Fitting a nanobody to a helical surface of FeaR

A surface that mixes oily side chains with charged ones poses a chemical problem: a binder has to cover the nonpolar groups without leaving the polar ones cut off from water and short of partners. This site on the transcriptional activator FeaR of Klebsiella pneumoniae is such a surface, mostly helical, with aromatic and aliphatic residues among arginines and glutamines. All structures and binding outcomes here are computational predictions, and none comes from an assay.

Target sequence: MRPVLHQRDPAPSRREKQFQKIIALIDASIQSEHLRPEWLASETGMSVRSLYRLFADQGLVVAQYIKNRRLDLCAQALQNVHDDEKLAGIGYRWGFSDHSHFSTAFKQRFGVTPGEYRKRCR

Starting nanobody: ELQLVESGGGLVQAGGSLTVSCAASGFRLVVYLKGWSRQAPGKERELVAYIFIEGLTFYEDTVKGRFTISRDNAKNTLYLQMNSLKPEDTAMYYCARSTEGVHSPDYWGQGTQVTVSG

Backbone model:
Amino acid sequence: MRPVLHQRDPAPSRREKQFQKIIALIDASIQSEHLRPEWLASETGMSVRSLYRLFADQGLVVAQYIKNRRLDLCAQALQNVHDDEKLAGIGYRWGFSDHSHFSTAFKQRFGVTPGEYRKRCR
Amino acid sequence: ELQLVESGGGLVQAGGSLTVSCAASGFRLVVYLKGWSRQAPGKERELVAYIFIEGLTFYEDTVKGRFTISRDNAKNTLYLQMNSLKPEDTAMYYCARSTEGVHSPDYWGQGTQVTVSG
């Protein structure tokens, strides 16, 4: 017996569809220096307030989400055996202007410094 | 309602393999850091493995090489494949998500028991 009357996977709401679209745009733009909440709101035709609310509904802060995505890409770069890029350069390429700031944020995210992370990757 | 529901735990002999899974509902796992922690009797909950938004993985040293974390974003599901199991792996295994970092999960499930005999 398998009632499906109520176990709803409802179609995405308009807000959920908006959120998914914004996430896709962030992914597509993640390397751009222009990727900021204001630019993102402008590109998607909504107010910055609406953008912040969409992320808050998910327990997220949009600026922090972007920063964390970039930290994840830094970590991915550190795993690449062909990448001889210095730690400071990797942080810079992904939008961190200050190596100390990058290292602190990276450690907060991954539990280890970028150097420690690279050493542990295999 | 936000839920993380683990399944697939059970009793397995040392040297054996087991896969546990975690189904998320009420939110999309793809936008979070997510992973597995475990708690053995009388011990603190410890991080086991995490998978990041980009698919990057992180493993605690004691399970590295034996455990594999994976996810299926379309199914909103997280997996932990555990091979070469040892009695020391006996624990309640919890699926978790985090917005910030591997040491600060902000939601996790009720757990699934894995018991390794031998």

Residues are numbered sequentially along each chain, not by an antibody scheme, and all mutations are in the binder.

At the start, V31 and Y32 of the binder's CDR1 loop meet a target patch that includes F19, I23, L60 and Y65. CDR2 lies against the target from Y65 to Q79 and reaches its F110 and Y117. CDR3 makes hydrogen bonds to target Q64, N68 and R109. This design is the first running best.

Round 1 changes V to N at position 102, in CDR3, and is strongly disfavored by the calculation. The valine packs against target F110 and shares a backbone hydrogen bond with target R109. The variant has no reliable pose, so its contacts are unknown, but a polar amide is plausibly a poor replacement for hydrocarbon beside an aromatic ring.

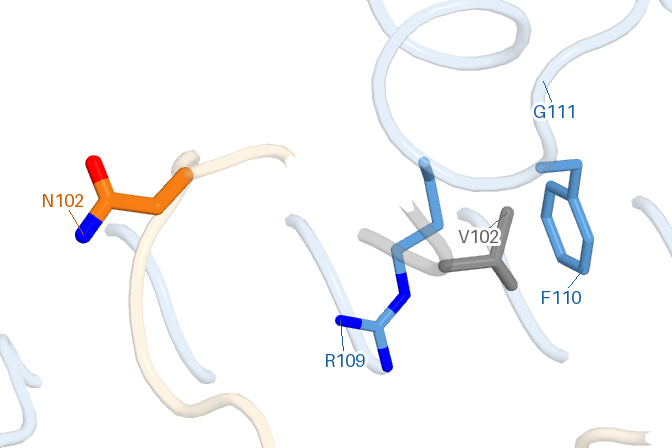
V to N at position 102, laid onto the earlier design's pose, with the old side chain gray, the new one orange and target R109, F110 and G111 blue. The close-ups each come from a single predicted structure, whose polar contacts are dashed; the text follows the consensus of the predictions, so the two can differ.

Round 2 tries V to T at position 102, which underperforms in silico. Threonine keeps valine's branched shape but trades a methyl for a hydroxyl. This variant cannot be placed with confidence either, though the two polar replacements together suggest that target F110 prefers a nonpolar neighbor.

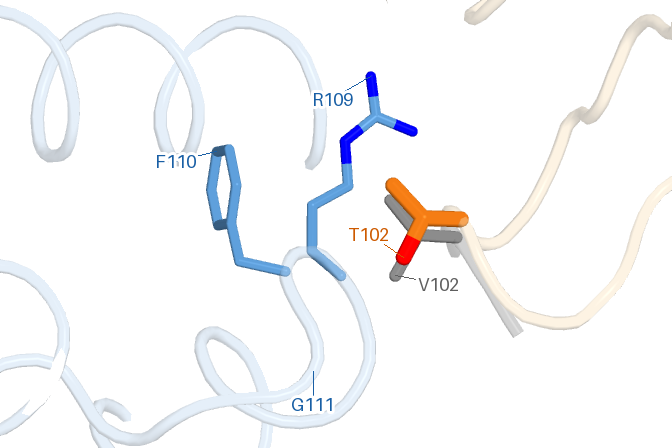
V to T at position 102, with target R109, F110 and G111.

Round 3 makes G to A at position 101, in CDR3, and the calculation disfavors it. The glycine only grazes target Q108 and R109, and the alanine variant's placement is uncertain. There may be little room for a methyl, or the loop may need backbone angles that glycine adopts most easily.

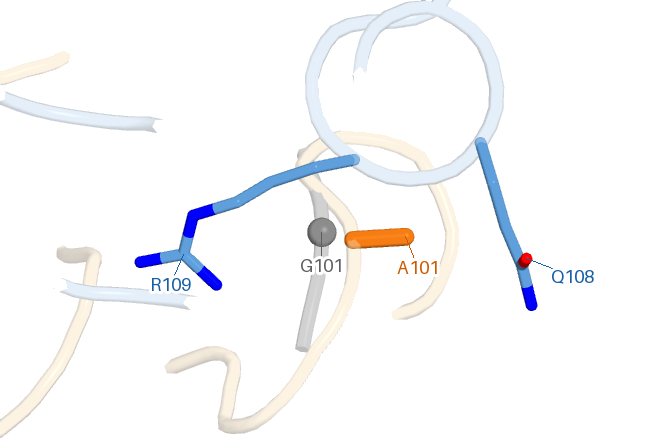
G to A at position 101, beside target Q108 and R109.

In round 4, G to Y at position 101 also underperforms in silico. A ring could in principle stack on target R109, but no dependable pose emerges. With both a small and a large replacement losing, glycine's compactness or flexibility seems useful here.

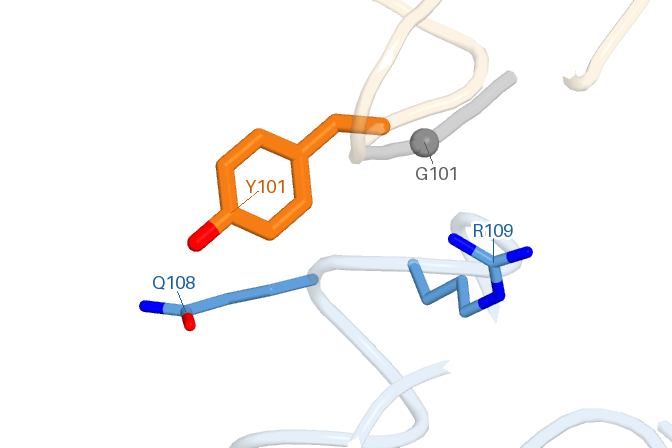
G to Y at position 101, beside target Q108 and R109.

Round 5 combines V to G at position 31, I to W at position 53 and V to I at position 102, one in each CDR. The set is disfavored by the calculation. Glycine removes the side chain that covers target F19, I23, L60 and Y65, tryptophan adds bulk where I53 meets target Y65 and R69, and isoleucine enlarges a partner of target F110. The new contacts are unresolved, and no single mutation can be blamed.

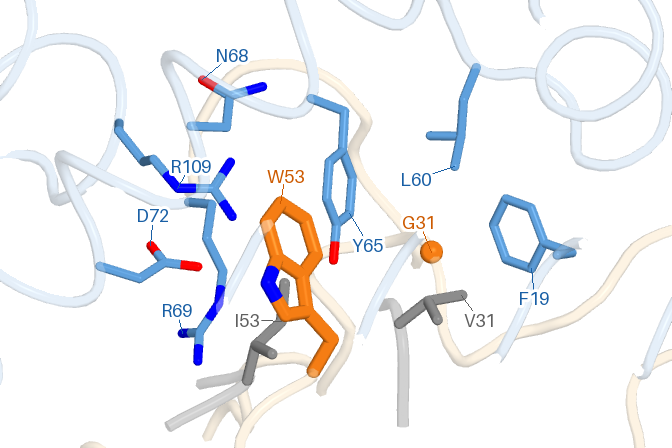
I to W at position 53 and V to G at position 31, with target residues including F19, L60, Y65 and R69.

Round 6 changes F to Y at position 52, in CDR2, and underperforms the running best in silico. The phenylalanine sits against target D72, R109 and F110. The variant gives no trustworthy pose, but its added hydroxyl may crowd that space or be buried without a partner.

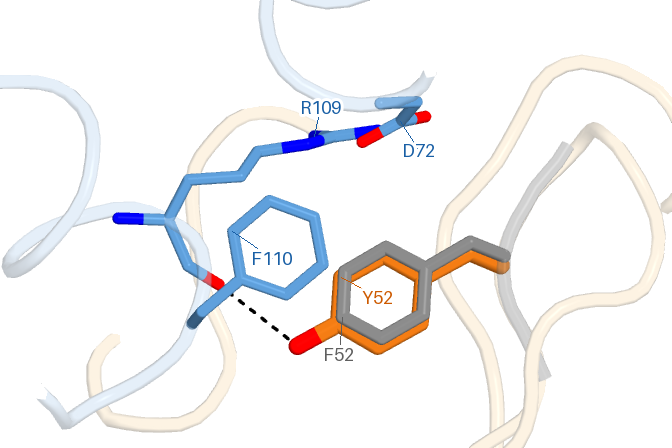
F to Y at position 52, among target D72, R109 and F110.

Round 7 brings V to W at position 31 and L to F at position 33, in CDR1, with L to W at position 56, in CDR2. The calculation disfavors them heavily. The original residues rest on the target's F19 patch, on its R109, and on its A75, Q79, F110 and Y117, respectively. Larger aromatic groups may overfill the interface, although there is no credible pose to show where.

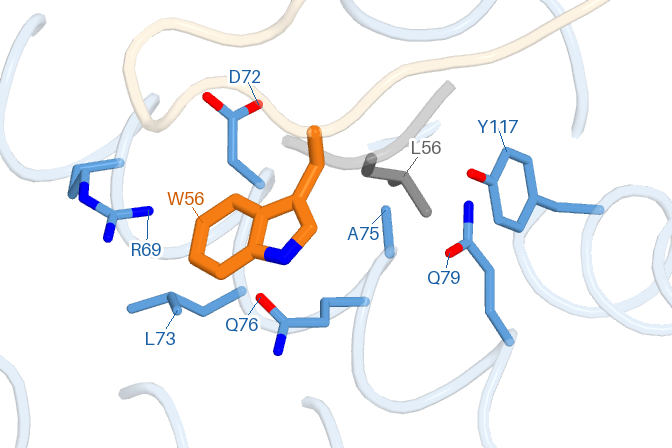
L to W at position 56, with target residues including A75, Q76, Q79 and Y117.

Round 8 makes L to Y at position 56 and F to H at position 58, in CDR2, with T to A at position 99, in CDR3. The variant is about level with the running best in silico. Histidine packs against target R120 and hydrogen bonds to it, where phenylalanine only brushes it. However, tyrosine keeps only target Q79 among leucine's partners, and alanine retains the backbone hydrogen bonds but loses target L60. Gains and losses may cancel, and the starting design stays.

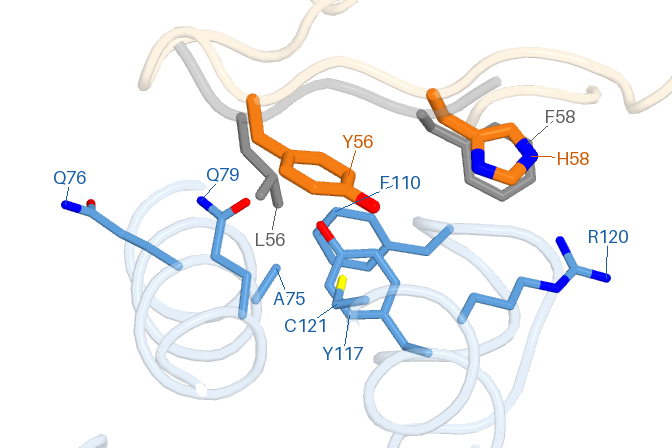
L to Y at position 56 and F to H at position 58, with target residues including Q79, F110, Y117 and R120.

Round 9 changes E to G at position 100, in CDR3, and is strongly favored by the calculation. Glutamate's hydrogen bonds to target Q64 and N68 disappear, while the backbone bond to target R109 remains. Binder T99 also loses its own backbone bond to R109. These losses do not explain the gain. Glycine may relax the loop or avoid the cost of partly burying a charge. This variant becomes the running best.

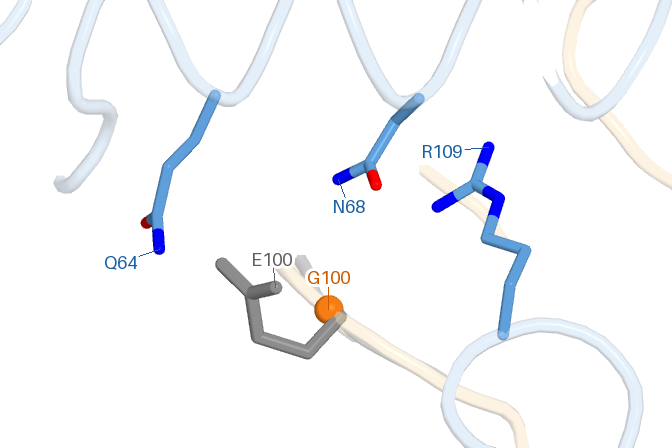
E to G at position 100, with target Q64, N68 and R109.

Round 10 makes L to V at position 56, which outperforms the running best in silico. In the G100 design, leucine touches target A75 and Q79, whereas valine meets A75, Q76 and F110. Backbone hydrogen bonds also appear from binder I53 to target D72 and from binder T57 to target Y117, suggesting that the shorter side chain lets CDR2 settle closer. V56 is carried forward.

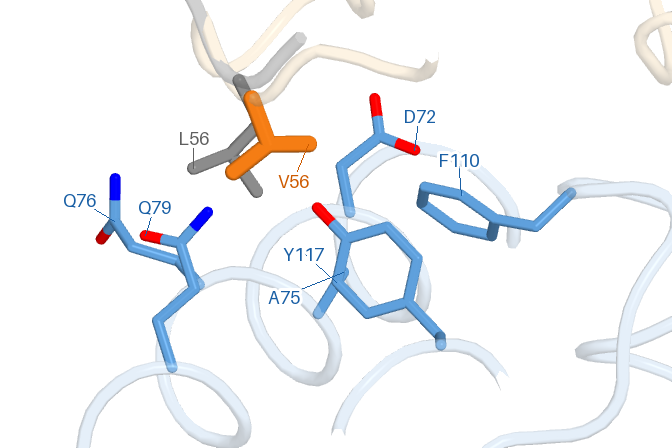
L to V at position 56, with target D72, A75, Q76, Q79, F110 and Y117.

Round 11 combines V to Y at position 31 and Y to T at position 32, in CDR1, with T to F at position 99, in CDR3. It underperforms by a wide margin in silico. Position 31 loses target Y65, while position 32 gives up its hydrogen bond to the target's Q58 backbone and most of its contact with L60. The phenylalanine adds target V61 and Q64, and binder F27, R28 and R97 reach target Q58. Yet CDR2 loses contacts with target D72, F110 and Y117, so gains on one side may come at the other's expense.

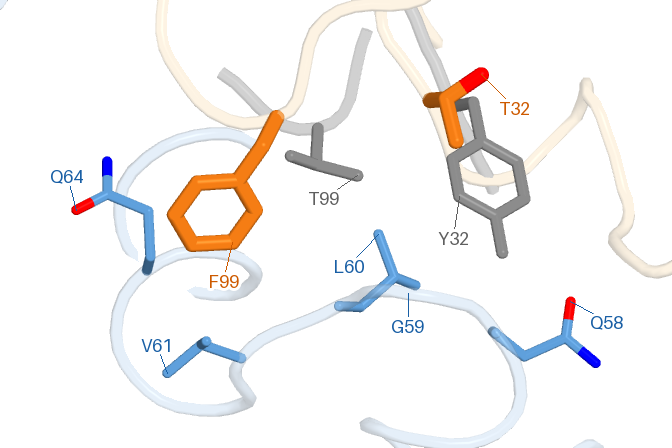
T to F at position 99 and Y to T at position 32, with target Q58, G59, L60, V61 and Q64.

Round 12 tries Y to N at position 32, I to L at position 53 and G to Q at position 100, a set the calculation strongly disfavors. It removes the ring lying on target L60, alters the branching against target Y65 and R69, and restores a side chain where glycine was favored over glutamate. Any of these could matter, and the pose is too uncertain to interpret.

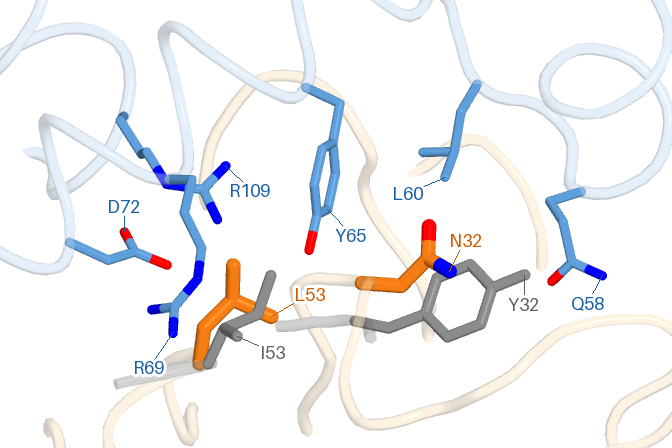
I to L at position 53 and Y to N at position 32, with target residues including Q58, L60, Y65 and R69.

Round 13 brings V to I at position 31 and L to V at position 33, in CDR1, with F to I at position 58, in CDR2. Together they outperform the running best in silico. Binder I31 reaches target L60, which valine no longer covers at this stage, and keeps F19, I23 and Y65. Binder V33 draws back from target R109, and position 58 shifts from target V112, Y117 and R120 to F110 and Y117. The salt bridge from binder D61 to target R120 is lost, as is the backbone bond from binder T99 to target N68. Better nonpolar fit may outweigh those losses, but the credit belongs to the set, and all three are kept.

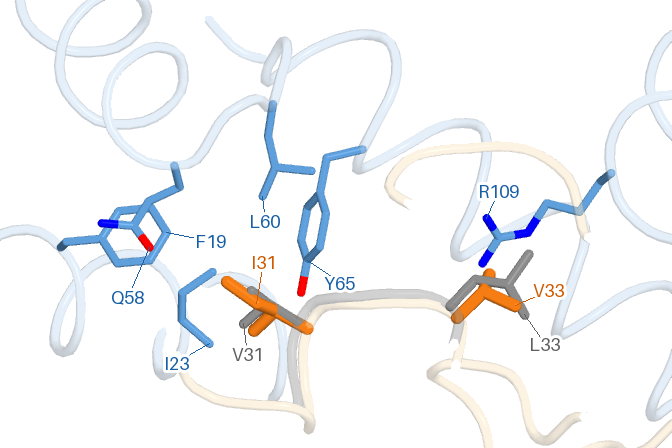
V to I at position 31 and L to V at position 33, with target F19, I23, Q58, L60, Y65 and R109.

Round 14 changes R to S at position 28, in CDR1, and the calculation is essentially indifferent. Neither residue holds a lasting contact with the target, which probably explains why removing the charge matters so little. The running best keeps R28.

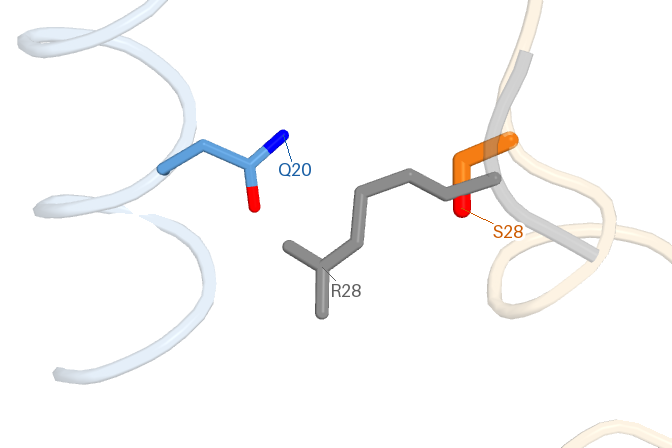
R to S at position 28, with target Q20.

Round 15 makes Y to S at position 32, E to A at position 54 and V to I at position 102, and greatly underperforms in silico. Serine removes the ring on target L60, and alanine removes the CDR2 carboxylate that forms a salt bridge with target R69. Isoleucine again adds bulk beside target F110. Lost packing and charge pairing are plausible causes, but the variant has no reliable pose and the effects cannot be separated.

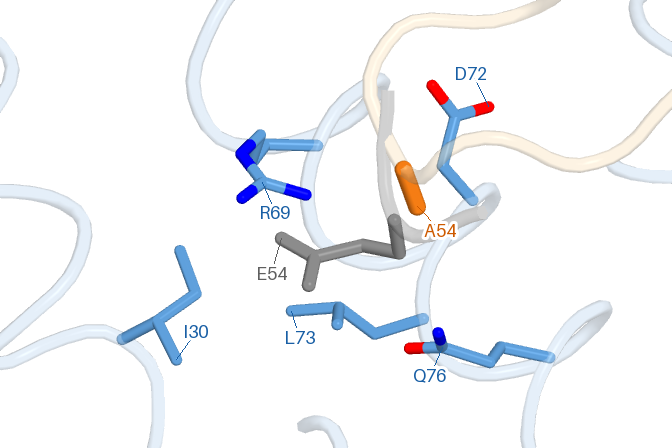
E to A at position 54, with target I30, R69, D72, L73 and Q76.

Round 16 combines I to Y at position 31, F to D at position 52 and I to H at position 53. The calculation strongly disfavors the result. The original side chains form nonpolar contacts running from target F19 through Y65 to F110. Their replacements are all more polar, and aspartate could be repelled by target D72, though this is inference without a dependable pose.

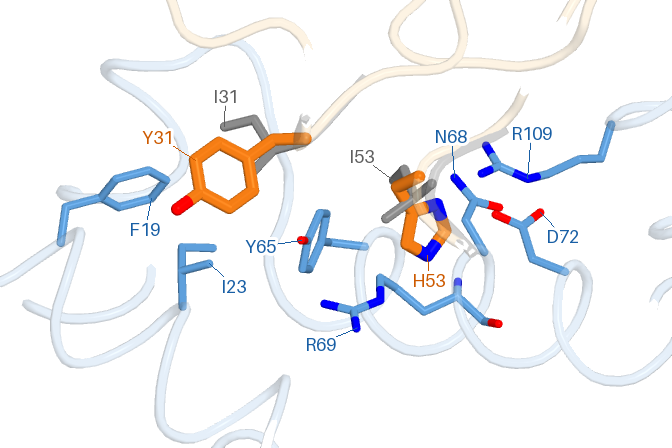
I to Y at position 31 and I to H at position 53, laid onto the earlier design's pose, with target residues including F19, I23, Y65, R69 and D72.

The overall best is the round 13 design, which far outperforms the start in silico and has a confidently predicted interface. It carries V to I at position 31, L to V at position 33, L to V at position 56, F to I at position 58 and E to G at position 100.

Final nanobody: ELQLVESGGGLVQAGGSLTVSCAASGFRLVIYVKGWSRQAPGKERELVAYIFIEGVTIYEDTVKGRFTISRDNAKNTLYLQMNSLKPEDTAMYYCARSTGGVHSPDYWGQGTQVTVSG

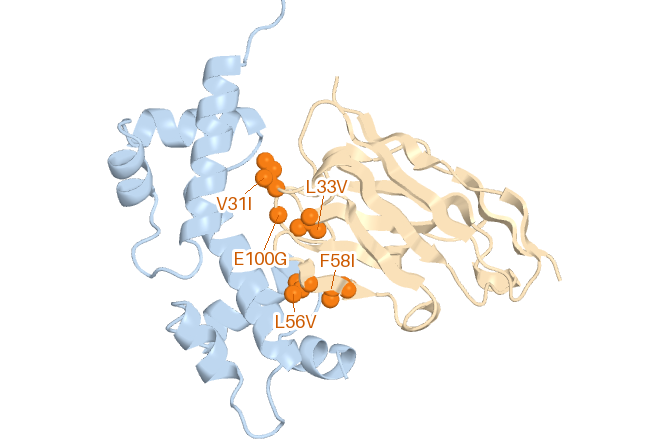
The whole final complex, with the target pale blue, the binder pale orange and side chains that differ from the start as orange spheres.

For this target, the predictions favor moderately sized nonpolar side chains: binder I31 on target F19, I23, L60 and Y65, binder I53 on target Y65 and R69, and binder V56, I58 and V102 around target F110. They prefer phenylalanine to tyrosine at position 52, and glycine to the alternatives tried at positions 100 and 101. The best design also keeps Y32 against target Q58 and L60 and pairs E54 with target R69, while its backbone hydrogen bonds reach target D72, R109 and Y117. Single mutations support the choices at positions 52, 56, 100, 101 and 102, whereas those at 31, 32, 53, 54 and 58 rest on contacts and combined changes.

The predictions argue against polar groups at positions 52 and 102, side chains on the CDR3 glycines, and combinations that put large rings at position 31 or strip away Y32 or E54. What they appear to favor is a close nonpolar fit that leaves the binder's backbone within reach of the target's polar groups.